# Side-chain changes in a minibinder against an archaeal Toprim protein

## The starting design

The starting design was a 65-residue minibinder with two helices, set against a Toprim domain-containing protein from Archaea. Every structure was computed and every binding outcome inferred from those models, without any measurement.

Target sequence: MTKSKMSSRELERAEYFIKFIDELKIENRDNDLLILVEGKNDILALRLLGFEGPIKPIKGKRLPDLIDEILLEYSRVLILSDWDVEGERLYKKIKFLLESYGIKVEDRYRKEIKSFAKKDVKDVEGLYVYVSGLKSKTRANI

Starting binder: MSKEEKKKKKRLKRLLKKLEHSIKRLAELIEKLRSGTLDEEDEAALKMVLDQIKRIIRLIRRVLQ

Computed backbone of the complex, before any changes:
Amino acid sequence: MTKSKMSSRELERAEYFIKFIDELKIENRDNDLLILVEGKNDILALRLLGFEGPIKPIKGKRLPDLIDEILLEYSRVLILSDWDVEGERLYKKIKFLLESYGIKVEDRYRKEIKSFAKKDVKDVEGLYVYVSGLKSKTRANI
Amino acid sequence: MSKEEKKKKKRLKRLLKKLEHSIKRLAELIEKLRSGTLDEEDEAALKMVLDQIKRIIRLIRRVLQ
Repeated sequence: MTKSKMSSRELERAEYFIKFIDELKIENRDNDLLILVEGKNDILALRLLGFEGPIKPIKGKRLPDLIDEILLEYSRVLILSDWDVEGERLYKKIKFLLESYGIKVEDRYRKEIKSFAKKDVKDVEGLYVYVSGLKSKTRANI
Repeated sequence: MSKEEKKKKKRLKRLLKKLEHSIKRLAELIEKLRSGTLDEEDEAALKMVLDQIKRIIRLIRRVLQ
């Protein structure tokens, strides 16, 4: 029933990651960072996390049309495909294509999310649940 | 300047930067051709770069019309 409160180290880790997500939200809103996700449900998950900047799905779009949109409108791209085998293949495919046009692909955010959450996050919908859980636990320690 | 004109200039600046990137890659491949060092992988890269340049030019022309 009752779970133990977070240790001081666990609280520091949680607050770090919440702050990291907040920084990513600022980059998306204010610093010309397009976020590519696999599908429309991932967009909703990011909006629920408070992301207000440009987010576009990869699936359901013709790839040439997506490339045209990016070439016209954006300078930096973050790819948040699923963190499973198929999502990593999609990530590598889209990254290679975008970089061949000289489009900057920001890798560090995707890598940090995986490094921090490991197997607790497999997709962007899971990221929403994970971050919401961290926020709930940090409030419970006040 | 109007909102539309600022948007047009931003798009043009982005596209010209990407065109410059592709032209530099093309120049590297032309040098390999001249020096006799162009291999099969380079020929595939050449086809890709030419397609990219064509696409970027088409988008530039659309922005300028």

On binder helix 1, Arg11, Arg14, Leu15, Lys18 and His21 lay along the target's Leu71 to Tyr74 and Tyr101 to Ile103, stretches where helices run into loops. On binder helix 2, Gln52, Arg55, Ile56, Arg58 and Leu59 faced mainly the target's Asp68, Leu71, Ser100 and Tyr101. Each step mutated the parent sequence, meaning the best design so far, and was compared with it.

## Step 1: p.Gln52Tyr

Binder Gln52 hydrogen-bonded to target Ser100 and rested against it and Tyr101. Taken on its own, p.Gln52Tyr appeared to strongly disfavor predicted binding, and was dropped. The variant could not be placed reliably on the target, perhaps because a rigid ring was too bulky for this polar contact.

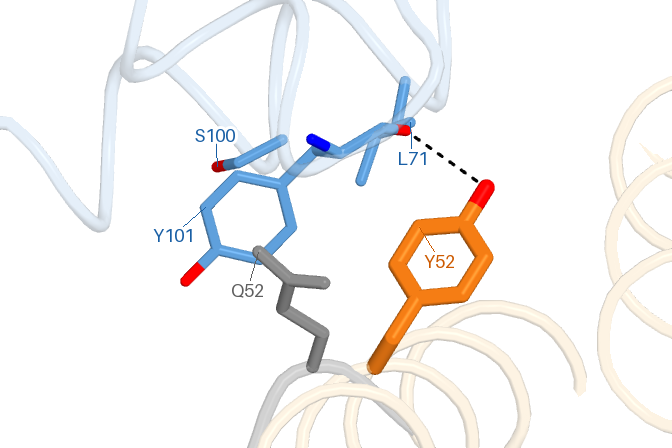
Binder p.Gln52Tyr beside target Leu71, Ser100 and Tyr101, with the old side chain gray, the new one orange and target residues blue. These views use one predicted model apiece and draw its polar contacts as dashes; the description keeps to bonds found in a majority of the models.

## Step 2: p.His21Trp, p.Gln52Asn and p.Arg55His

Binder His21 touched target Tyr101 and Gly102, and Gln52 bonded to Ser100. Binder Arg55 formed a salt bridge with target Asp68 and hydrogen bonds to Tyr101 and the Pro64 backbone. With these mutations in place, predicted binding rose sharply, and the variant became the parent sequence.

Trp21 extended its contact to target Ser100. Asn52 hydrogen-bonded to the target's Ser100, including its backbone, and to Tyr101, while His55 bonded to Asp68 and Tyr101. Binder Leu15 also gained target Leu72. A broader ring and shorter polar groups plausibly fitted better around target Tyr101, though this step could not divide the credit.

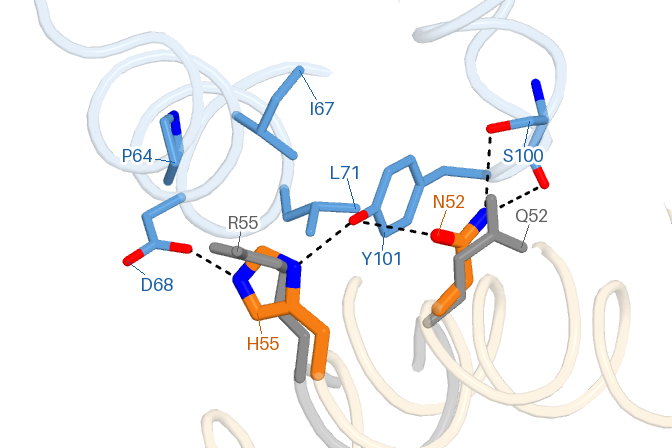
Binder p.Arg55His and p.Gln52Asn near target Asp68, Ser100 and Tyr101.

## Step 3: p.Lys7Asn, p.Arg11Leu and p.Met48Thr

Binder Lys7 only grazed target Glu73, whereas Arg11 formed a salt bridge with it and touched Leu72. Binder Met48 lay against target Phe96 and Ser100. Introduced together, the mutations were a major setback for predicted binding and were discarded. No dependable complex emerged. Losing arginine's charge or methionine's nonpolar reach could have contributed.

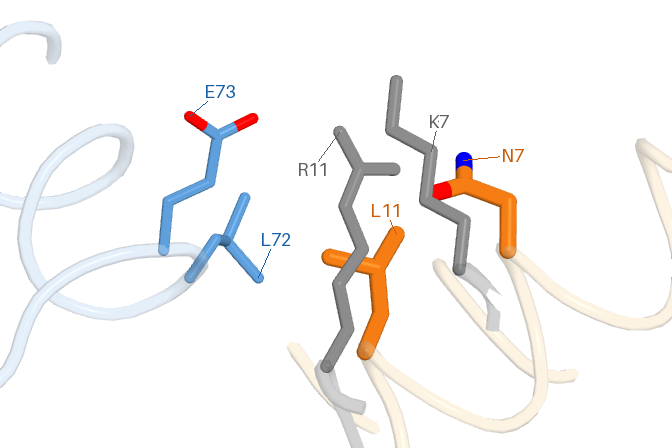
Binder p.Arg11Leu and p.Lys7Asn near target Leu72 and Glu73.

## Step 4: p.Asn52Met and p.His55Val

Binder Asn52 and His55 shared hydrogen bonds with the target's Asp68, Ser100 and Tyr101. Here the pair greatly lowered predicted binding, so the parent sequence stayed. The binder's placement became uncertain, probably because nonpolar side chains could not replace those bonds.

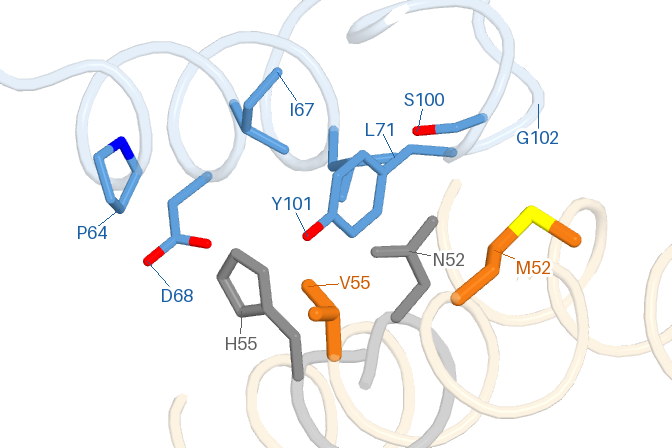
Binder p.His55Val and p.Asn52Met near target Asp68, Ser100 and Tyr101.

## Step 5: p.Lys18Ile and p.Lys54Ala

In the parent sequence, Lys18 touched target Gly102 and Ile103, while Lys54 had no lasting target contact. When both mutations were introduced, predicted binding improved, and both were carried forward.

Ile18 settled against target Leu71 and Tyr101, and Ala54 remained uninvolved. The gain came despite losing the salt bridge from binder Arg14 to target Asp32 and the hydrogen bond from binder His55 to target Tyr101. A branched hydrocarbon probably suited this hydrophobic patch, although neither mutation was tested alone.

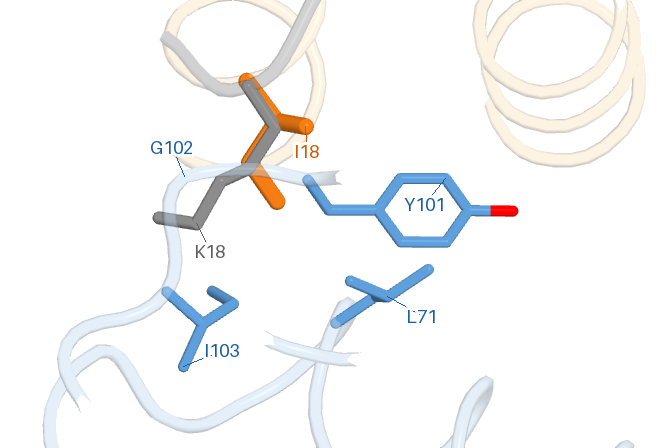
Binder p.Lys18Ile among target Leu71, Tyr101, Gly102 and Ile103.

## Step 6: p.Lys7Ile, p.Leu15Pro and p.His55Arg

Binder Lys7 brushed target Glu73, Leu15 covered Leu71 and Leu72, and His55 bonded to Asp68 while touching Tyr101. Taken together, the mutations appeared to strongly disfavor predicted binding and were rejected.

Ile7 made no persistent contact, Pro15 kept only target Leu72, and binder Arg11 lost its hold on target Leu72 and Glu73. Salt bridges from binder Arg55 and Arg62 to target Asp68 did not compensate. Proline, which lacks a backbone amide hydrogen, may have distorted helix 1.

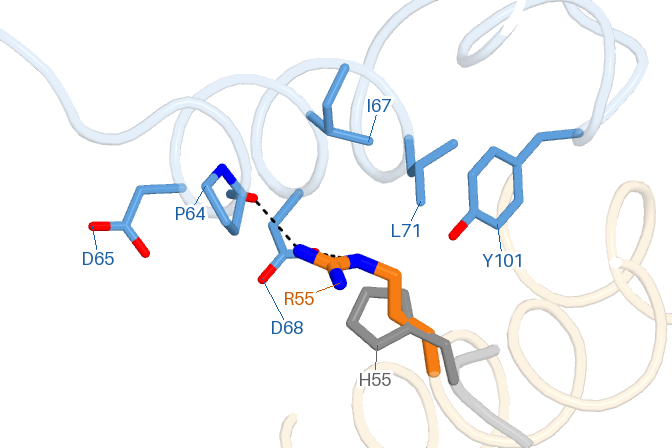
Binder p.His55Arg near target Pro64, Asp68 and Tyr101.

## Step 7: p.Arg14Phe and p.Met48Ser

Binder Arg14 hydrogen-bonded to the backbone of target Leu72 and lay along Leu72 to Tyr74, while Met48 touched Phe96 and Ser100. With these mutations in place, predicted binding fell steeply, and neither was kept. The model found no convincing arrangement. Phenylalanine's side chain cannot donate the backbone bond and serine offers little packing surface, so either may have mattered.

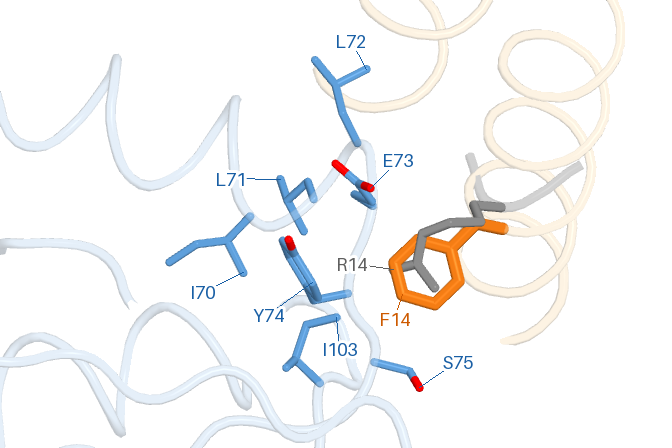
Binder p.Arg14Phe beside target Leu72, Glu73 and Tyr74.

## Step 8: p.Arg11Ser

Binder Arg11 leaned on target Leu72 and paired with Glu73. Introduced into this binder, p.Arg11Ser was a setback for predicted binding and was dropped. Ser11 hydrogen-bonded to the backbone of target Leu72, which apparently did not make up for the lost salt bridge and packing.

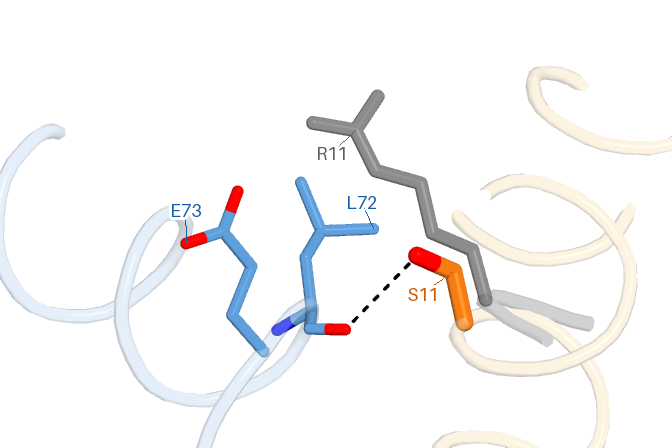
Binder p.Arg11Ser beside target Leu72 and Glu73.

## Step 9: p.Ile18Val and p.Leu59Phe

Binder Ile18 touched target Leu71 and Tyr101, and Leu59 touched Asp68 and Leu71. Here the mutations lowered predicted binding considerably, leaving the parent sequence unchanged. Val18 kept the same partners with a smaller side chain, while Phe59 exchanged target Leu71 for Leu72. Both changes may have loosened the packing around that Leu71.

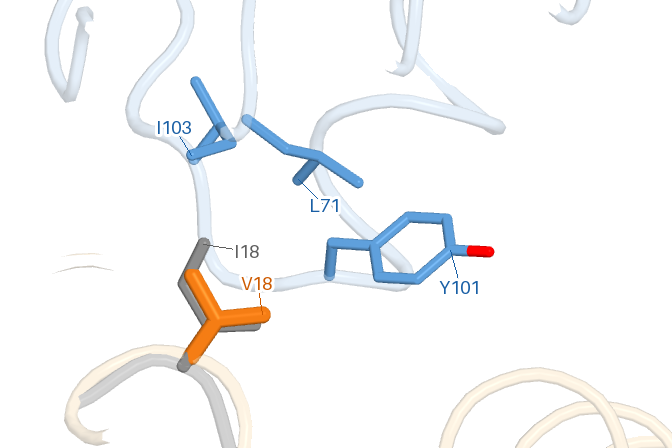
Binder p.Ile18Val among target Leu71, Tyr101 and Ile103.

## Step 10: p.Asn52His

Binder Asn52 hydrogen-bonded to target Ser100 and Tyr101. When p.Asn52His was introduced, predicted binding declined sharply, so asparagine stayed.

Of those bonds, His52 kept only the one to the backbone of target Ser100. Binder Met48 lost target Phe96, although binder Arg14 regained target Asp32. Polarity alone seemed insufficient, as the ring did not reproduce the small amide's bonding geometry.

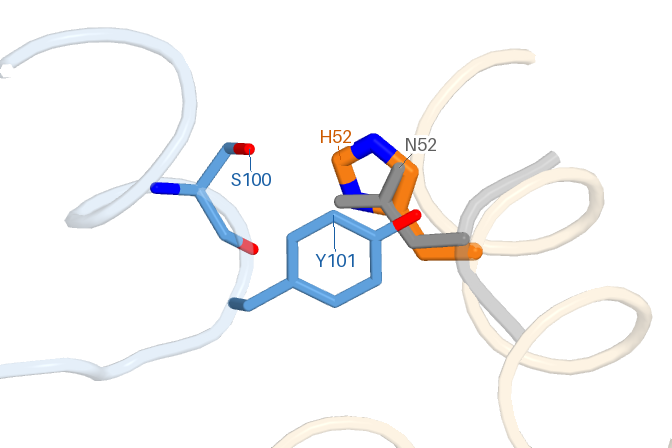
Binder p.Asn52His beside target Ser100 and Tyr101.

## Step 11: p.His55Arg

Binder His55 hydrogen-bonded to target Asp68 and rested on Tyr101. Taken on its own, p.His55Arg appeared to disfavor predicted binding and was not retained.

Arg55 formed a salt bridge with target Asp68, bonded to the Pro64 backbone and still touched Tyr101. These contacts did not explain the decline, though immobilizing a long, flexible side chain may have carried a cost.

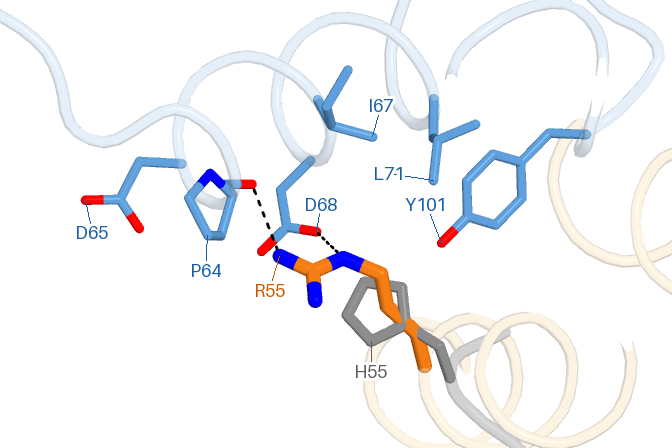
Binder p.His55Arg with target Pro64, Asp68 and Tyr101.

## Step 12: p.Arg14Gln

Binder Arg14 lay along target Leu72 to Tyr74, bonding to the Leu72 backbone. With p.Arg14Gln in place, predicted binding rose, giving a new parent sequence.

Gln14 preserved that packing but hydrogen-bonded to the backbone of target Leu71 and Tyr74, and binder Arg11 added packing against target Glu73. An amide both donates and accepts hydrogen bonds, which probably suited the backbone exposed where this target helix ends.

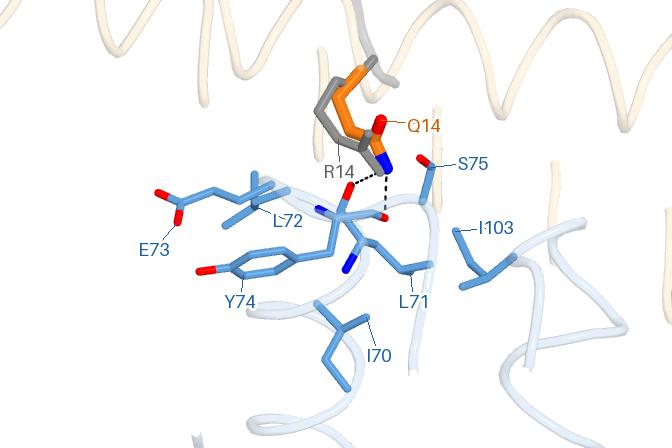
Binder p.Arg14Gln beside target Leu71 to Tyr74.

## Step 13: p.Arg11Asn, p.Gln14Phe and p.Ile18Trp

Binder Arg11 paired with target Glu73, Gln14 bonded to the Leu71 and Tyr74 backbone, and Ile18 now touched Leu71, Tyr101 and Ile103. Introduced together, the mutations were a large setback for predicted binding and were discarded.

Asn11 lost the salt bridge and Phe14 the backbone bonds. Trp18 bonded to the backbone of target Leu71 but left Tyr101, and binder Leu59 lost target Leu71. The large rings touched additional residues, apparently at the expense of a specific fit.

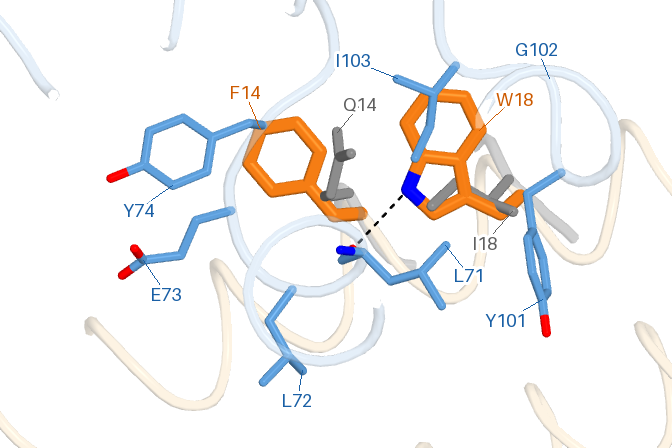
Binder p.Gln14Phe and p.Ile18Trp near target Leu71, Tyr74 and Ile103.

## Step 14: p.Ile18Arg

Binder Ile18 sat among target Leu71, Tyr101 and Ile103. Here p.Ile18Arg lowered predicted binding, and isoleucine was kept.

Arg18 retained those partners and added hydrogen bonds to the backbone of target Tyr101 and Gly102. However, binder Gln14 traded its bond to target Leu71 for one to Ser75, and binder Arg11 and His55 lost packing. A long, charged group in this hydrophobic patch seemed to unsettle other contacts.

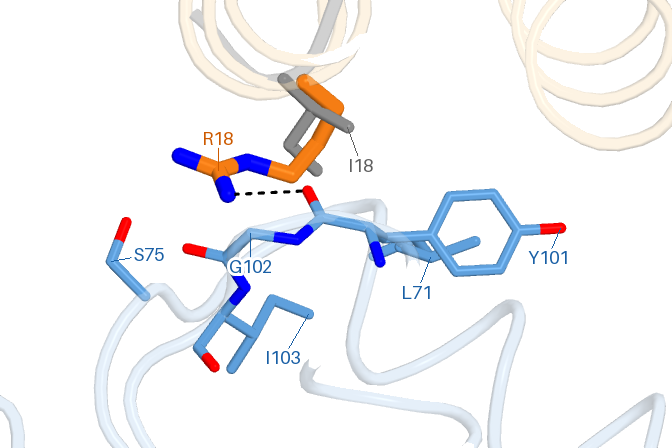
Binder p.Ile18Arg near target Leu71, Tyr101, Gly102 and Ile103.

## Step 15: p.Asn52Phe and p.Leu59Glu

Binder Asn52 bonded to target Ser100 and Tyr101, while Leu59 lay against Asp68 and Leu71. When both mutations entered the parent sequence, predicted binding declined steeply, and they were rejected. No trustworthy binding geometry remained. Phe52 could not supply the hydrogen bonds, and Glu59 may have been repelled by target Asp68.

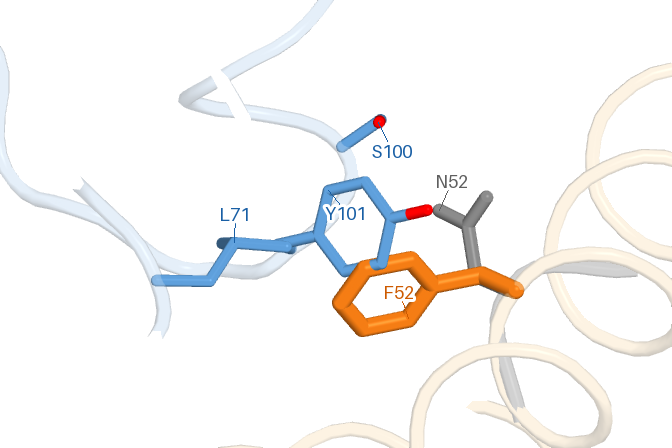
Binder p.Asn52Phe, laid onto the parent sequence's pose, near target Leu71, Ser100 and Tyr101.

## Step 16: p.Leu59Val

Binder Leu59 touched target Asp68 and Leu71. Taken on its own, p.Leu59Val appeared to strongly disfavor predicted binding and was dropped.

Val59 touched only target Leu72, and binder Gln14 lost its bond to target Leu71. New links from binder His55 to target Tyr101 and binder Arg62 to target Asp68 did not compensate. Since phenylalanine had also lost target Leu71, leucine's shape probably mattered beyond its hydrophobicity.

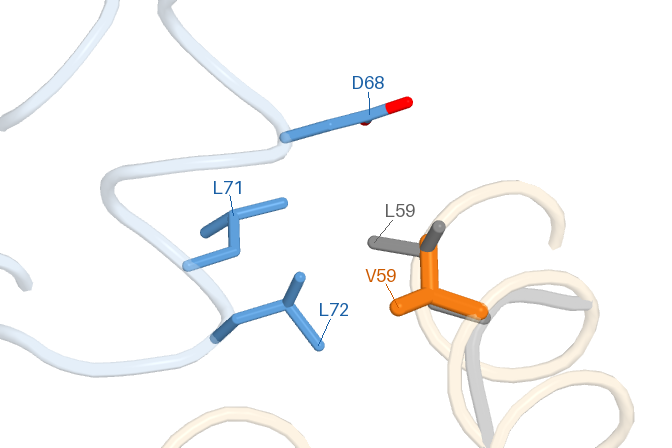
Binder p.Leu59Val near target Asp68, Leu71 and Leu72.

## Step 17: p.Arg11Gln, p.Gln14Asn and p.Trp21Tyr

Binder Arg11 paired with target Glu73, Gln14 bonded to the Leu71 and Tyr74 backbone, and Trp21 covered Ser100 to Gly102. With these mutations in place, predicted binding fell, and the parent sequence stood.

Asn14 preserved glutamine's contacts, but Gln11 replaced the salt bridge with a hydrogen bond, and Tyr21 no longer reached target Ser100. The lost charge and smaller ring were plausible causes that this step could not separate.

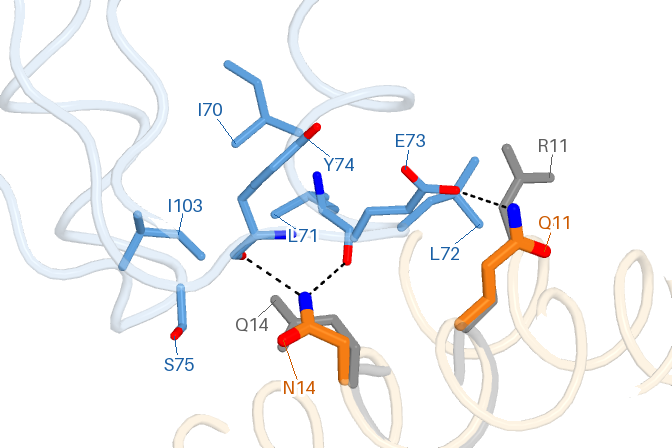
Binder p.Gln14Asn and p.Arg11Gln beside target Leu71 to Tyr74.

## The final design

The best design came from step 12 and carried p.Arg14Gln, p.Lys18Ile, p.His21Trp, p.Gln52Asn, p.Lys54Ala and p.Arg55His. It was predicted to bind far better than the start, with a confidently modelled interface.

Final binder: MSKEEKKKKKRLKQLLKILEWSIKRLAELIEKLRSGTLDEEDEAALKMVLDNIAHIIRLIRRVLQ

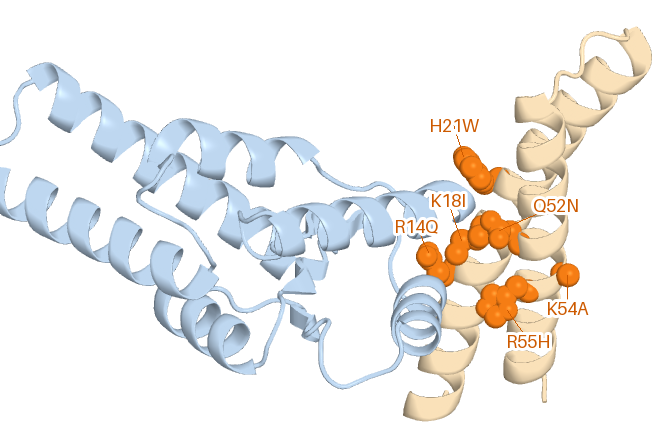
The whole final complex, with the target pale blue, the binder pale orange and side chains that differ from the start as orange spheres.

## What this target wanted from a binder

The predictions favored hydrophobic cover over the target's Leu71 and Tyr101, supplied by binder Leu15, Ile18, Ile56 and Leu59. Binder Trp21 over target Ser100 to Gly102 and Met48 against target Phe96 extended that cover, though neither was varied alone.

Around this core, they favored well-fitted polar groups on the binder: Arg11 for target Glu73, Gln14 for the Leu71 and Tyr74 backbone, Asn52 for Ser100 and Tyr101, and His55 for Asp68.

They disfavored rings at binder position 52, arginine at 18 or 55, valine at 59 and serine at 11. Proline at 15, phenylalanine at 14 and glutamate at 59 also looked best avoided, although they were only tried alongside other mutations. An added salt bridge or hydrogen bond was not enough to raise predicted binding when the surrounding fit suffered.